# Mutating a minibinder against a DUF4258 domain-containing protein

The target was a bacterial DUF4258 domain-containing protein.

Target sequence: MVELKLAAKKYYWTKHALEKIRYYNLPQSRVKRVFRHPQRVETGVAENTLAAMQAAGSRGHPYEIWIMYQIKKEVVKIISAWRYPGKTKPGDRVPVPDEILEELGIGSSNY

Starting binder sequence: QSEEERKIYKEAWKKFLEFLKKKGVSIKHPEIKQYFQEFLVDPKLSKEKRRKYIAAILKLLNQ

Here is the predicted structure of the unmutated complex.
Amino acid sequence: MVELKLAAKKYYWTKHALEKIRYYNLPQSRVKRVFRHPQRVETGVAENTLAAMQAAGSRGHPYEIWIMYQIKKEVVKIISAWRYPGKTKPGDRVPVPDEILEELGIGSSNY
Amino acid sequence: QSEEERKIYKEAWKKFLEFLKKKGVSIKHPEIKQYFQEFLVDPKLSKEKRRKYIAAILKLLNQ
Repeated sequence: MVELKLAAKKYYWTKHALEKIRYYNLPQSRVKRVFRHPQRVETGVAENTLAAMQAAGSRGHPYEIWIMYQIKKEVVKIISAWRYPGKTKPGDRVPVPDEILEELGIGSSNY
Repeated sequence: QSEEERKIYKEAWKKFLEFLKKKGVSIKHPEIKQYFQEFLVDPKLSKEKRRKYIAAILKLLNQ
């Protein structure tokens, strides 16, 4: 029997993340699912962050759900989340919308 | 595949398995990706090494 010691992870949602999940119509549960079962994990574009993704949509209308986050002392800090209208491959840059880069103060040279 | 890539692969797995042993967690744990994510945020890992460890390990965890 497997104990889910990490199943009770605490989530801290930044104001920015709350605004983005509303903008992109992403319930918190969907974001948590990307964190728990990512298809890809990359280094994030902000310092000391990770980014994770799940593919979504259909063959004719593919998209990806991305989150950017930090993990500290059993807390998952969700910094941002978005829908990317397309498909990326492993090794591609994390497709952070320009608006999010600006709002987080991240220059293009950071990735 | 180069000798440098194989060296990085071996290093990554050795360190990840040591991390799991310290936590008392099996490599077969159904939430293993959460532990891998915790392993990746070690403040002593450089951004370059973190990226290489992701490349070395995550594909196998997705199987």

All structures and binding outcomes described here were computed, not measured.

## 1. Q34E and L58F

With Q34E and L58F installed, the design was predicted to be a far superior binder. In helix 2, binder Glu34 kept glutamine's packing against target Phe35 and Arg36, reached Lys9 and formed a salt bridge with Arg36. In helix 3, Leu58 had touched target Arg40 and Val41, whereas the larger Phe58 also covered Pro38 and Gln39. Elsewhere, binder Lys23 paired with target Glu74. Charge pairing, broader packing or both may have helped, and this design became the parent sequence.

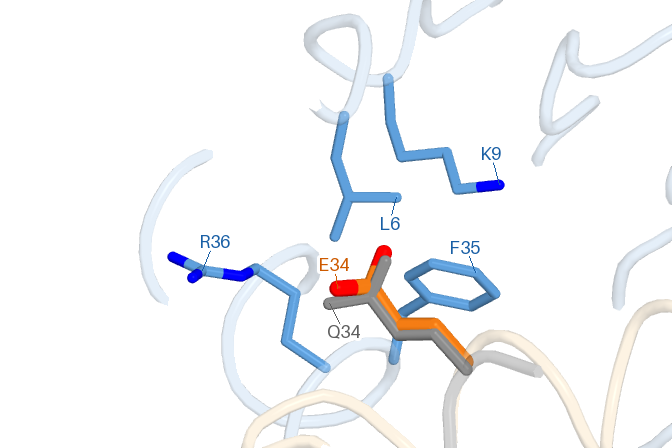
Q34E, with the old side chain gray, the new one orange, and target Leu6, Lys9, Phe35 and Arg36 blue. Only one of the repeated predictions is pictured each time, with dashes for its possible hydrogen bonds; a bond that most other predictions lack is treated as absent in the text.

## 2. R50V

R50V rendered the binder more potent in the prediction. Arg50, in helix 3, had rested against target Thr43 and Leu50, and valine retained only Thr43. The contacts do not explain the gain, though a short side chain may cost less to immobilize than a flexible arginine. The mutation was carried forward.

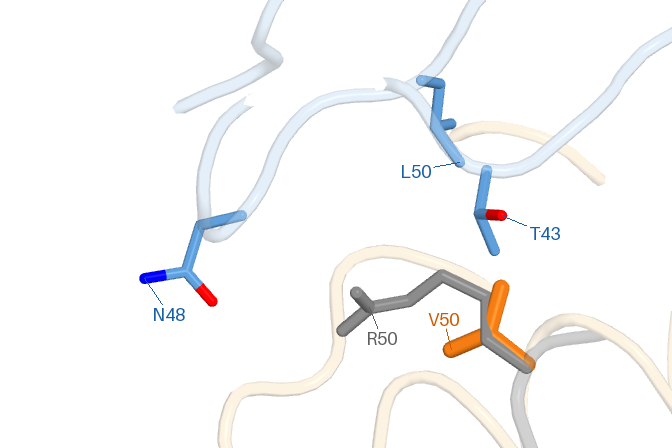
R50V beside target Thr43, Asn48 and Leu50.

## 3. H29E and E34R

Modelling placed H29E with E34R below the parent sequence, which was retained. Binder loop residue His29 had no stable partner, and glutamate only grazed target Lys5. Arg34 lay against target Leu6, giving up glutamate's packing with target Phe35 and Arg36 and its salt bridge. Repulsion between the two arginines is a plausible contributor.

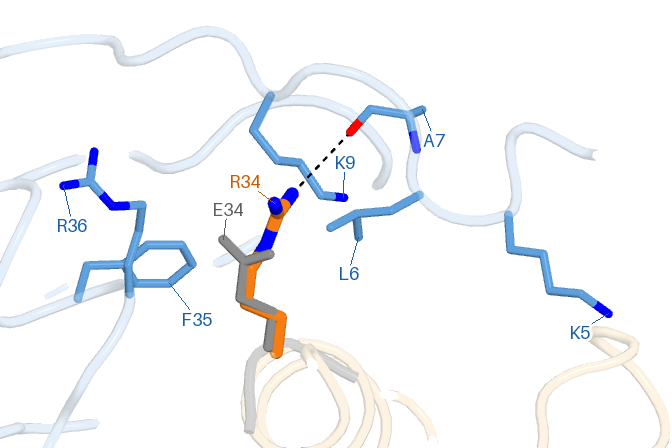
E34R with target Leu6, Phe35 and Arg36.

## 4. E34L

The predicted consequence of E34L was roughly preserved binding. Leucine gave up the salt bridge to target Arg36 but still lay against Phe35 and Arg36, and it added target Ala7. Nonpolar packing apparently could stand in for the charge pair. The mutation was not adopted.

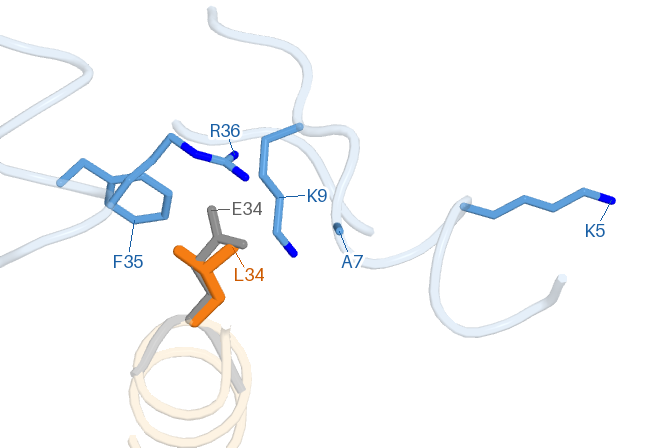
E34L near target Ala7, Phe35 and Arg36.

## 5. K23N and E31K

The variant with K23N and E31K gained predicted affinity. In helix 1, Lys23 had formed a salt bridge with target Glu74, while Asn23 merely brushed target Val2 and Glu3. Binder loop position 31 exchanged a salt bridge with target Arg36 for packing against Leu6.

Binder Tyr35 gained a hydrogen bond to the target Leu6 backbone, although Glu34 lost its bridge to target Arg36 and Gln37 its contact with target Val41. A better fit around Leu6 may have outweighed these losses. Both mutations entered the parent sequence.

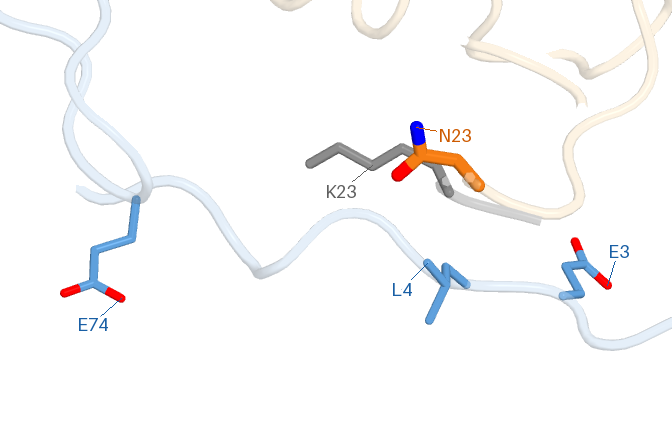
K23N with target Glu3, Leu4 and Glu74.

## 6. K31E and E38F

Following K31E and E38F, the modelled complex stayed about as strong as before. Binder Glu31 and Glu34 both regained salt bridges with target Arg36. In helix 2, position 38 traded its salt bridge with target Lys9 for packing against Ala8 and Ile71. The restored charge pairs brought no net benefit in this combination, and neither mutation was kept.

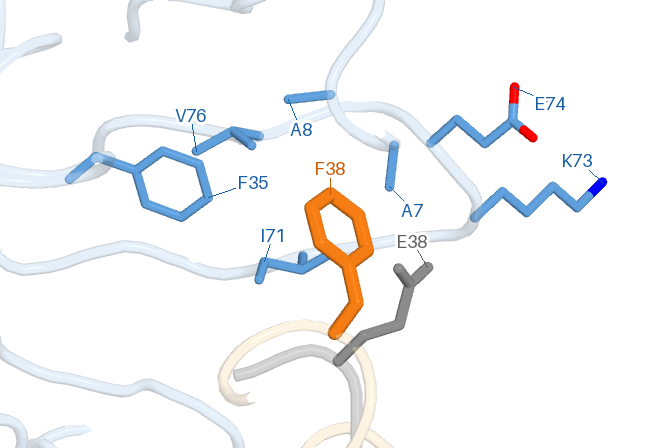
E38F near target Ala8, Phe35 and Ile71.

## 7. Q37D and V50T

With Q37D and V50T installed, the design was predicted to be far inferior and was dropped. In the parent sequence, Gln37 of helix 2 lay against target Phe35 and hydrogen-bonded to its backbone and to target Tyr69. Aspartate is shorter and lacks the amide donor, while threonine adds polarity where Val50 met target Thr43. The variant could not be placed reliably, so either explanation remains tentative.

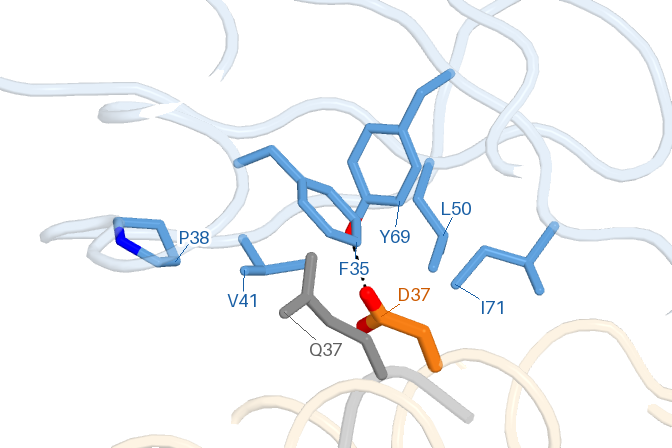
Q37D among target Phe35, Pro38 and Tyr69.

## 8. Q37M and L40I

Q37M and L40I rendered the binder far less potent in the model and were discarded. In helix 2, Ile40 touched target Leu50 as leucine had. Met37 contacted target Phe35, Pro38, Val41 and Tyr69, with a backbone hydrogen bond to Tyr69, but the bond to Phe35 was gone. Extra nonpolar contact seemingly could not replace glutamine's amide, although isoleucine may also have strained the helix.

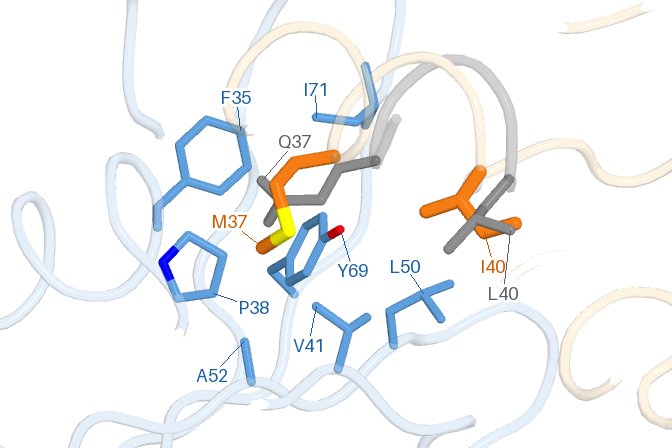
Q37M and L40I with target Phe35, Leu50 and Tyr69.

## 9. E38F

Modelling placed E38F alone about level with the parent sequence, which stayed unchanged. The ring settled against target Leu6, Ala7, Phe35 and Ile71, perhaps compensating for the lost salt bridge to target Lys9. Binder Tyr35 also lost its hydrogen bond to target Leu6, suggesting that this bond was not indispensable.

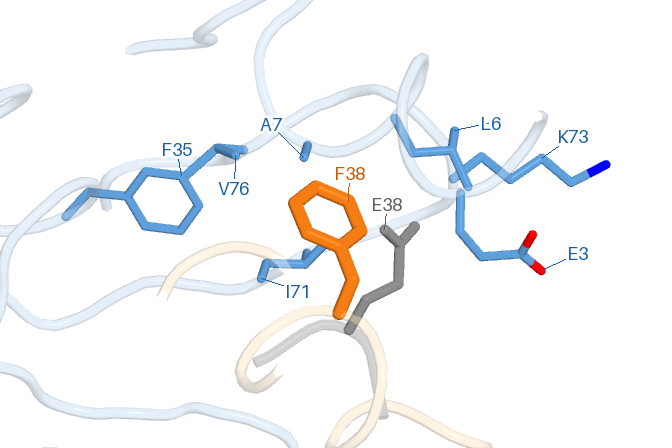
E38F beside target Leu6, Ala7, Phe35 and Ile71.

## 10. E38G and F58Y

The computed consequence of E38G and F58Y was greatly weakened binding. Gly38 lost the salt bridge to target Lys9 and scarcely reached Leu4. Tyr58 kept phenylalanine's contacts and added a hydrogen bond to the target Pro38 backbone. Glycine offers no side chain and tends to destabilize helices, making it the likelier cause, though the mutations were not separated. Neither was kept.

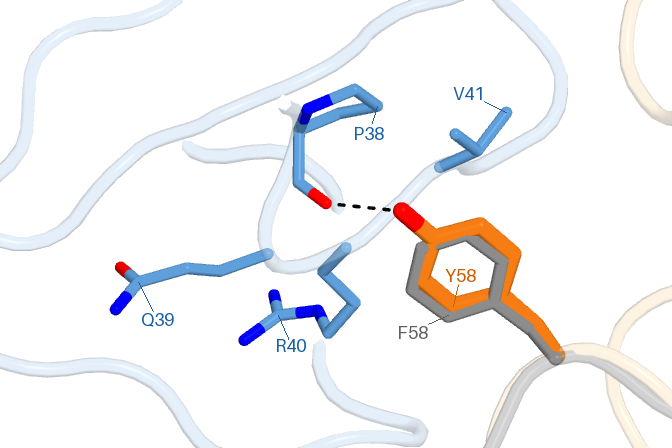
F58Y against target Pro38, Gln39, Arg40 and Val41.

## 11. K47F and N62F

The variant with K47F and N62F lost much of its predicted affinity and was set aside. Lys47, in helix 3, had touched target Thr43 and hydrogen-bonded to the Gly44 backbone, while binder loop residue Asn62 had bonded to the target Gln39 backbone. No dependable arrangement emerged for the variant. Bulky rings without hydrogen-bonding groups may suit these polar sites poorly.

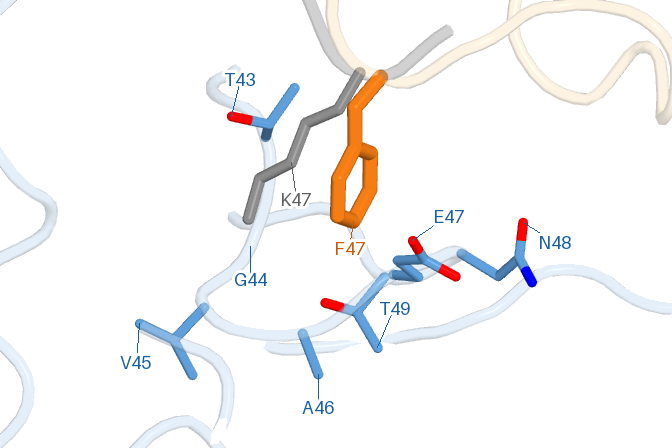
K47F near target Thr43, Gly44 and Val45.

## 12. E38P and F58L

Owing to E38P and F58L, the modelled complex weakened sharply, and its geometry became uncertain. Proline could not replace glutamate's salt bridge with target Lys9 and probably disrupted helix 2, since it lacks a backbone amide hydrogen. Leucine also offered less surface than Phe58 to the target stretch from Pro38 to Val41. The parent sequence stood.

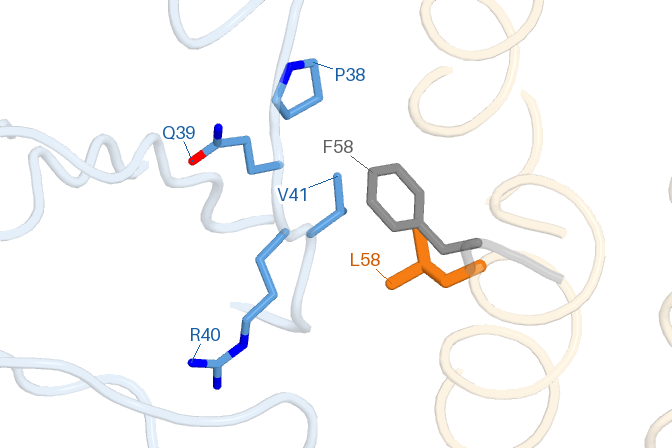
F58L, with the variant laid onto the earlier design's pose, beside target Pro38 through Val41.

## 13. Q37E and E38I

With Q37E and E38I installed, the design was expected to bind far more weakly and was not retained. Its position on the target was unresolved. Glutamate resembles Gln37 in size but cannot ordinarily donate a hydrogen bond to the target Phe35 backbone, and isoleucine cannot pair with target Lys9. Because E38F had tolerated losing that pair, suspicion falls more on binder position 37.

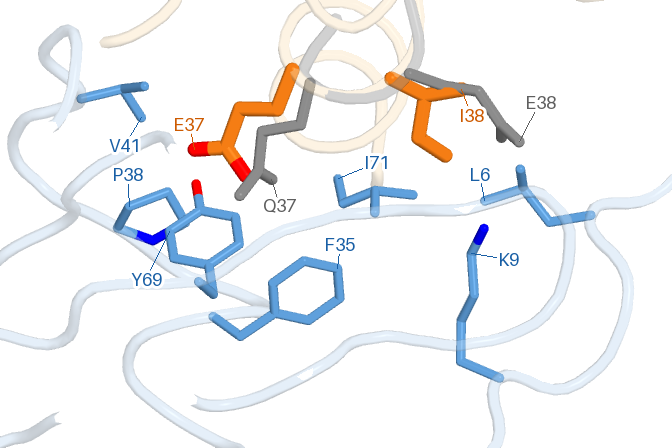
Q37E and E38I, superimposed on the earlier design's pose, with target Lys9, Phe35 and Tyr69.

## 14. E34W

E34W rendered the binder far less potent in the prediction and was rejected. Like glutamate, tryptophan touched target Phe35 and Arg36, but it contacted Lys9 in place of Leu6, and binder Tyr35 lost its hydrogen bond to target Leu6. These shifts hardly explain so large a drop. Since leucine had been tolerated in an earlier parent sequence, the indole may simply have been too bulky.

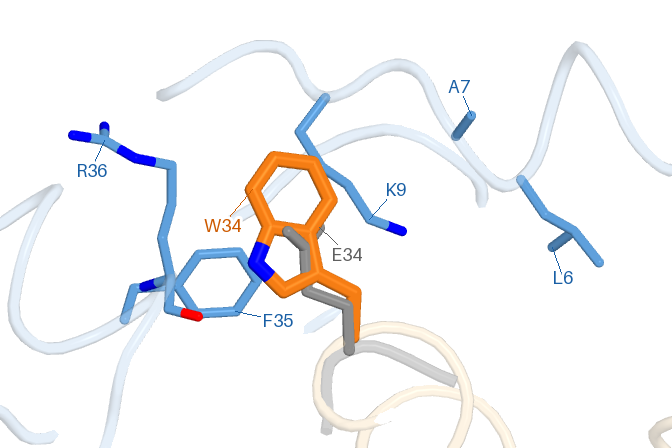
E34W among target Leu6, Lys9, Phe35 and Arg36.

## 15. E34Q and F58L

Modelling placed E34Q with F58L below the parent sequence, so these reversions were not kept. Gln34 still touched target Leu6 and Arg36 but lost Phe35, and Leu58 held target Arg40 and Val41 but lost Pro38 and Gln39. Binder Leu40 also parted from target Leu50. Reduced packing probably mattered, though the share of each mutation remained unknown.

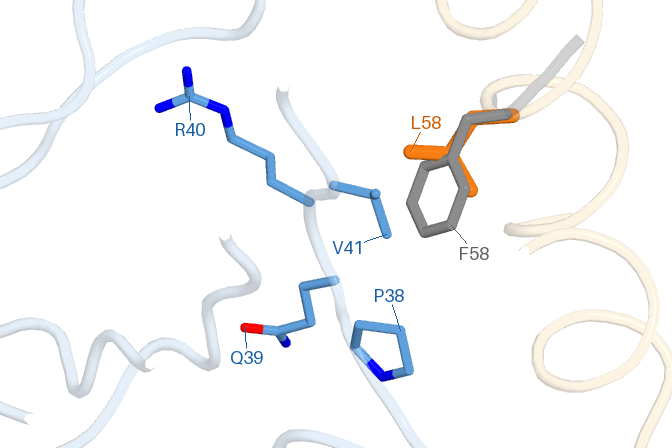
F58L alongside target Pro38, Gln39, Arg40 and Val41.

## 16. H29Y and F58V

The predicted consequence of H29Y and F58V was much weaker binding, with no trustworthy bound structure. Binder His29 had made no lasting contact, whereas Phe58 had spanned target Pro38 through Val41. Valine was probably too small to cover that stretch, although an effect of Tyr29 cannot be excluded. Both were dropped.

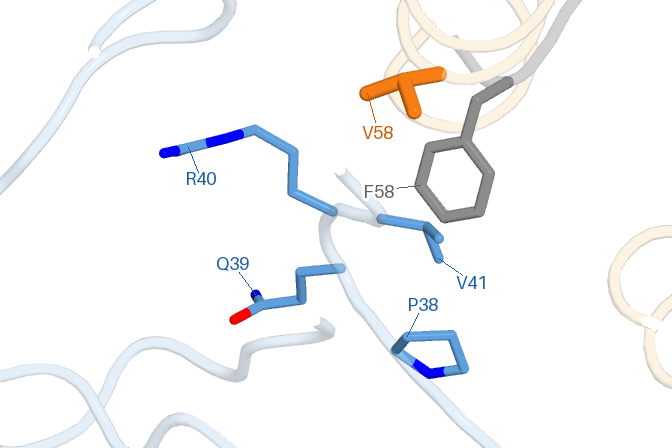
F58V with target Pro38 through Val41.

## 17. G24K

The G24K variant kept about the same predicted affinity. This binder loop position skimmed target Glu3 as glycine and target Val2 as lysine. It seemed too peripheral for the added charge to matter, and the parent sequence was unchanged.

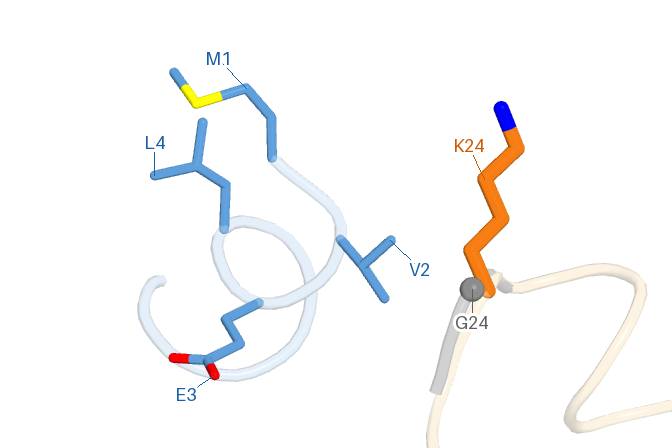
G24K near target Met1, Val2, Glu3 and Leu4.

## 18. Y35N and Q37S

Owing to Y35N and Q37S, the computed complex weakened greatly and had no well-defined arrangement. In helix 2, Tyr35 had provided packing and a hydrogen bond at target Leu6, while Gln37 had linked target Phe35 and Tyr69. Both replacements were polar but perhaps too short to reach those partners. Neither was adopted.

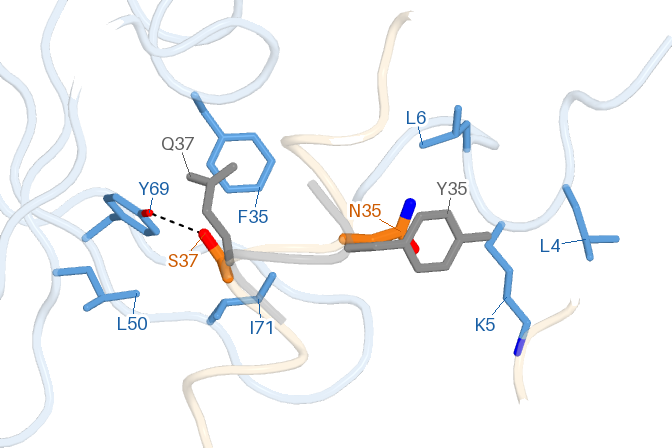
Q37S and Y35N with target Leu6, Phe35 and Tyr69.

## 19. K33I and K47Q

With K33I and K47Q installed, the design was predicted to be an inferior binder and was not kept. Gln47 preserved lysine's contacts with target Thr43 and Gly44. In helix 2, Ile33 still touched target Pro38 but lost lysine's hydrogen bond to its backbone. Binder Asn62 switched its bond from target Gln39 to Pro38, and Glu34 left target Arg36. Losing the Lys33 donor may have prompted this rearrangement.

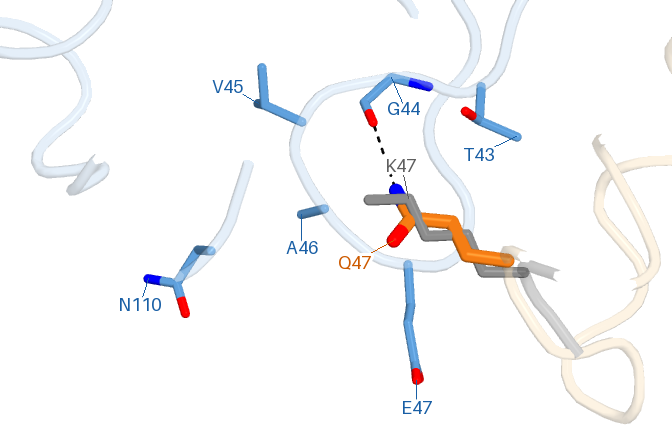
K47Q beside target Thr43, Gly44 and Val45.

## What this target wants from a binder

The best design overall was design 5, carrying K23N, E31K, Q34E, R50V and L58F. It was predicted to bind far better than the starting binder, and its interface was modelled with confidence.

Final binder sequence: QSEEERKIYKEAWKKFLEFLKKNGVSIKHPKIKEYFQEFLVDPKLSKEKVRKYIAAIFKLLNQ

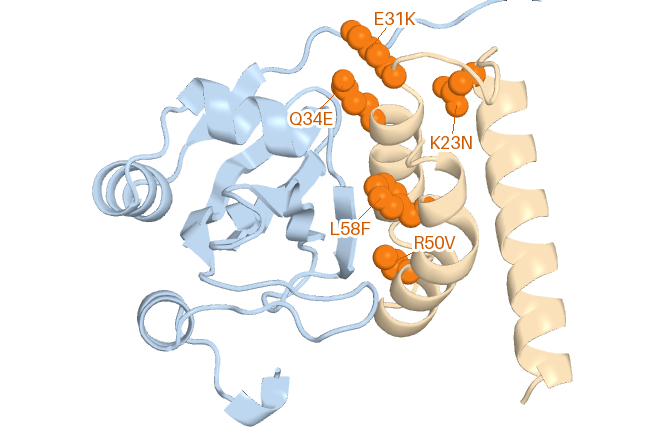
The whole final complex, with the target pale blue, the binder pale orange and side chains that differ from the start as orange spheres.

The predictions favored a binder that combines hydrogen bonds to the target's backbone with broad packing. In helix 2, that meant glutamine at 37 for target Phe35 and Tyr69, a donor such as lysine at 33 for target Pro38, and tyrosine at 35 against target Leu6. Further along, it meant phenylalanine at 58 across target Pro38 through Val41, compact valine at 50 beside target Thr43, isoleucine at 54 against target Val41 and Glu42, and polar residues at 47 and 62 for target Gly44 and Gln39. Most of these preferences were inferred from paired mutations, and position 54 was never varied.

Salt bridges appeared more negotiable, as binder position 34 accepted glutamate or leucine and position 38 accepted glutamate or phenylalanine. The predictions disfavored tryptophan at 34, along with designs that put arginine there, replaced Gln37, shrank Phe58, placed glycine or proline at 38, or exchanged the partners of the target's backbone for nonpolar side chains.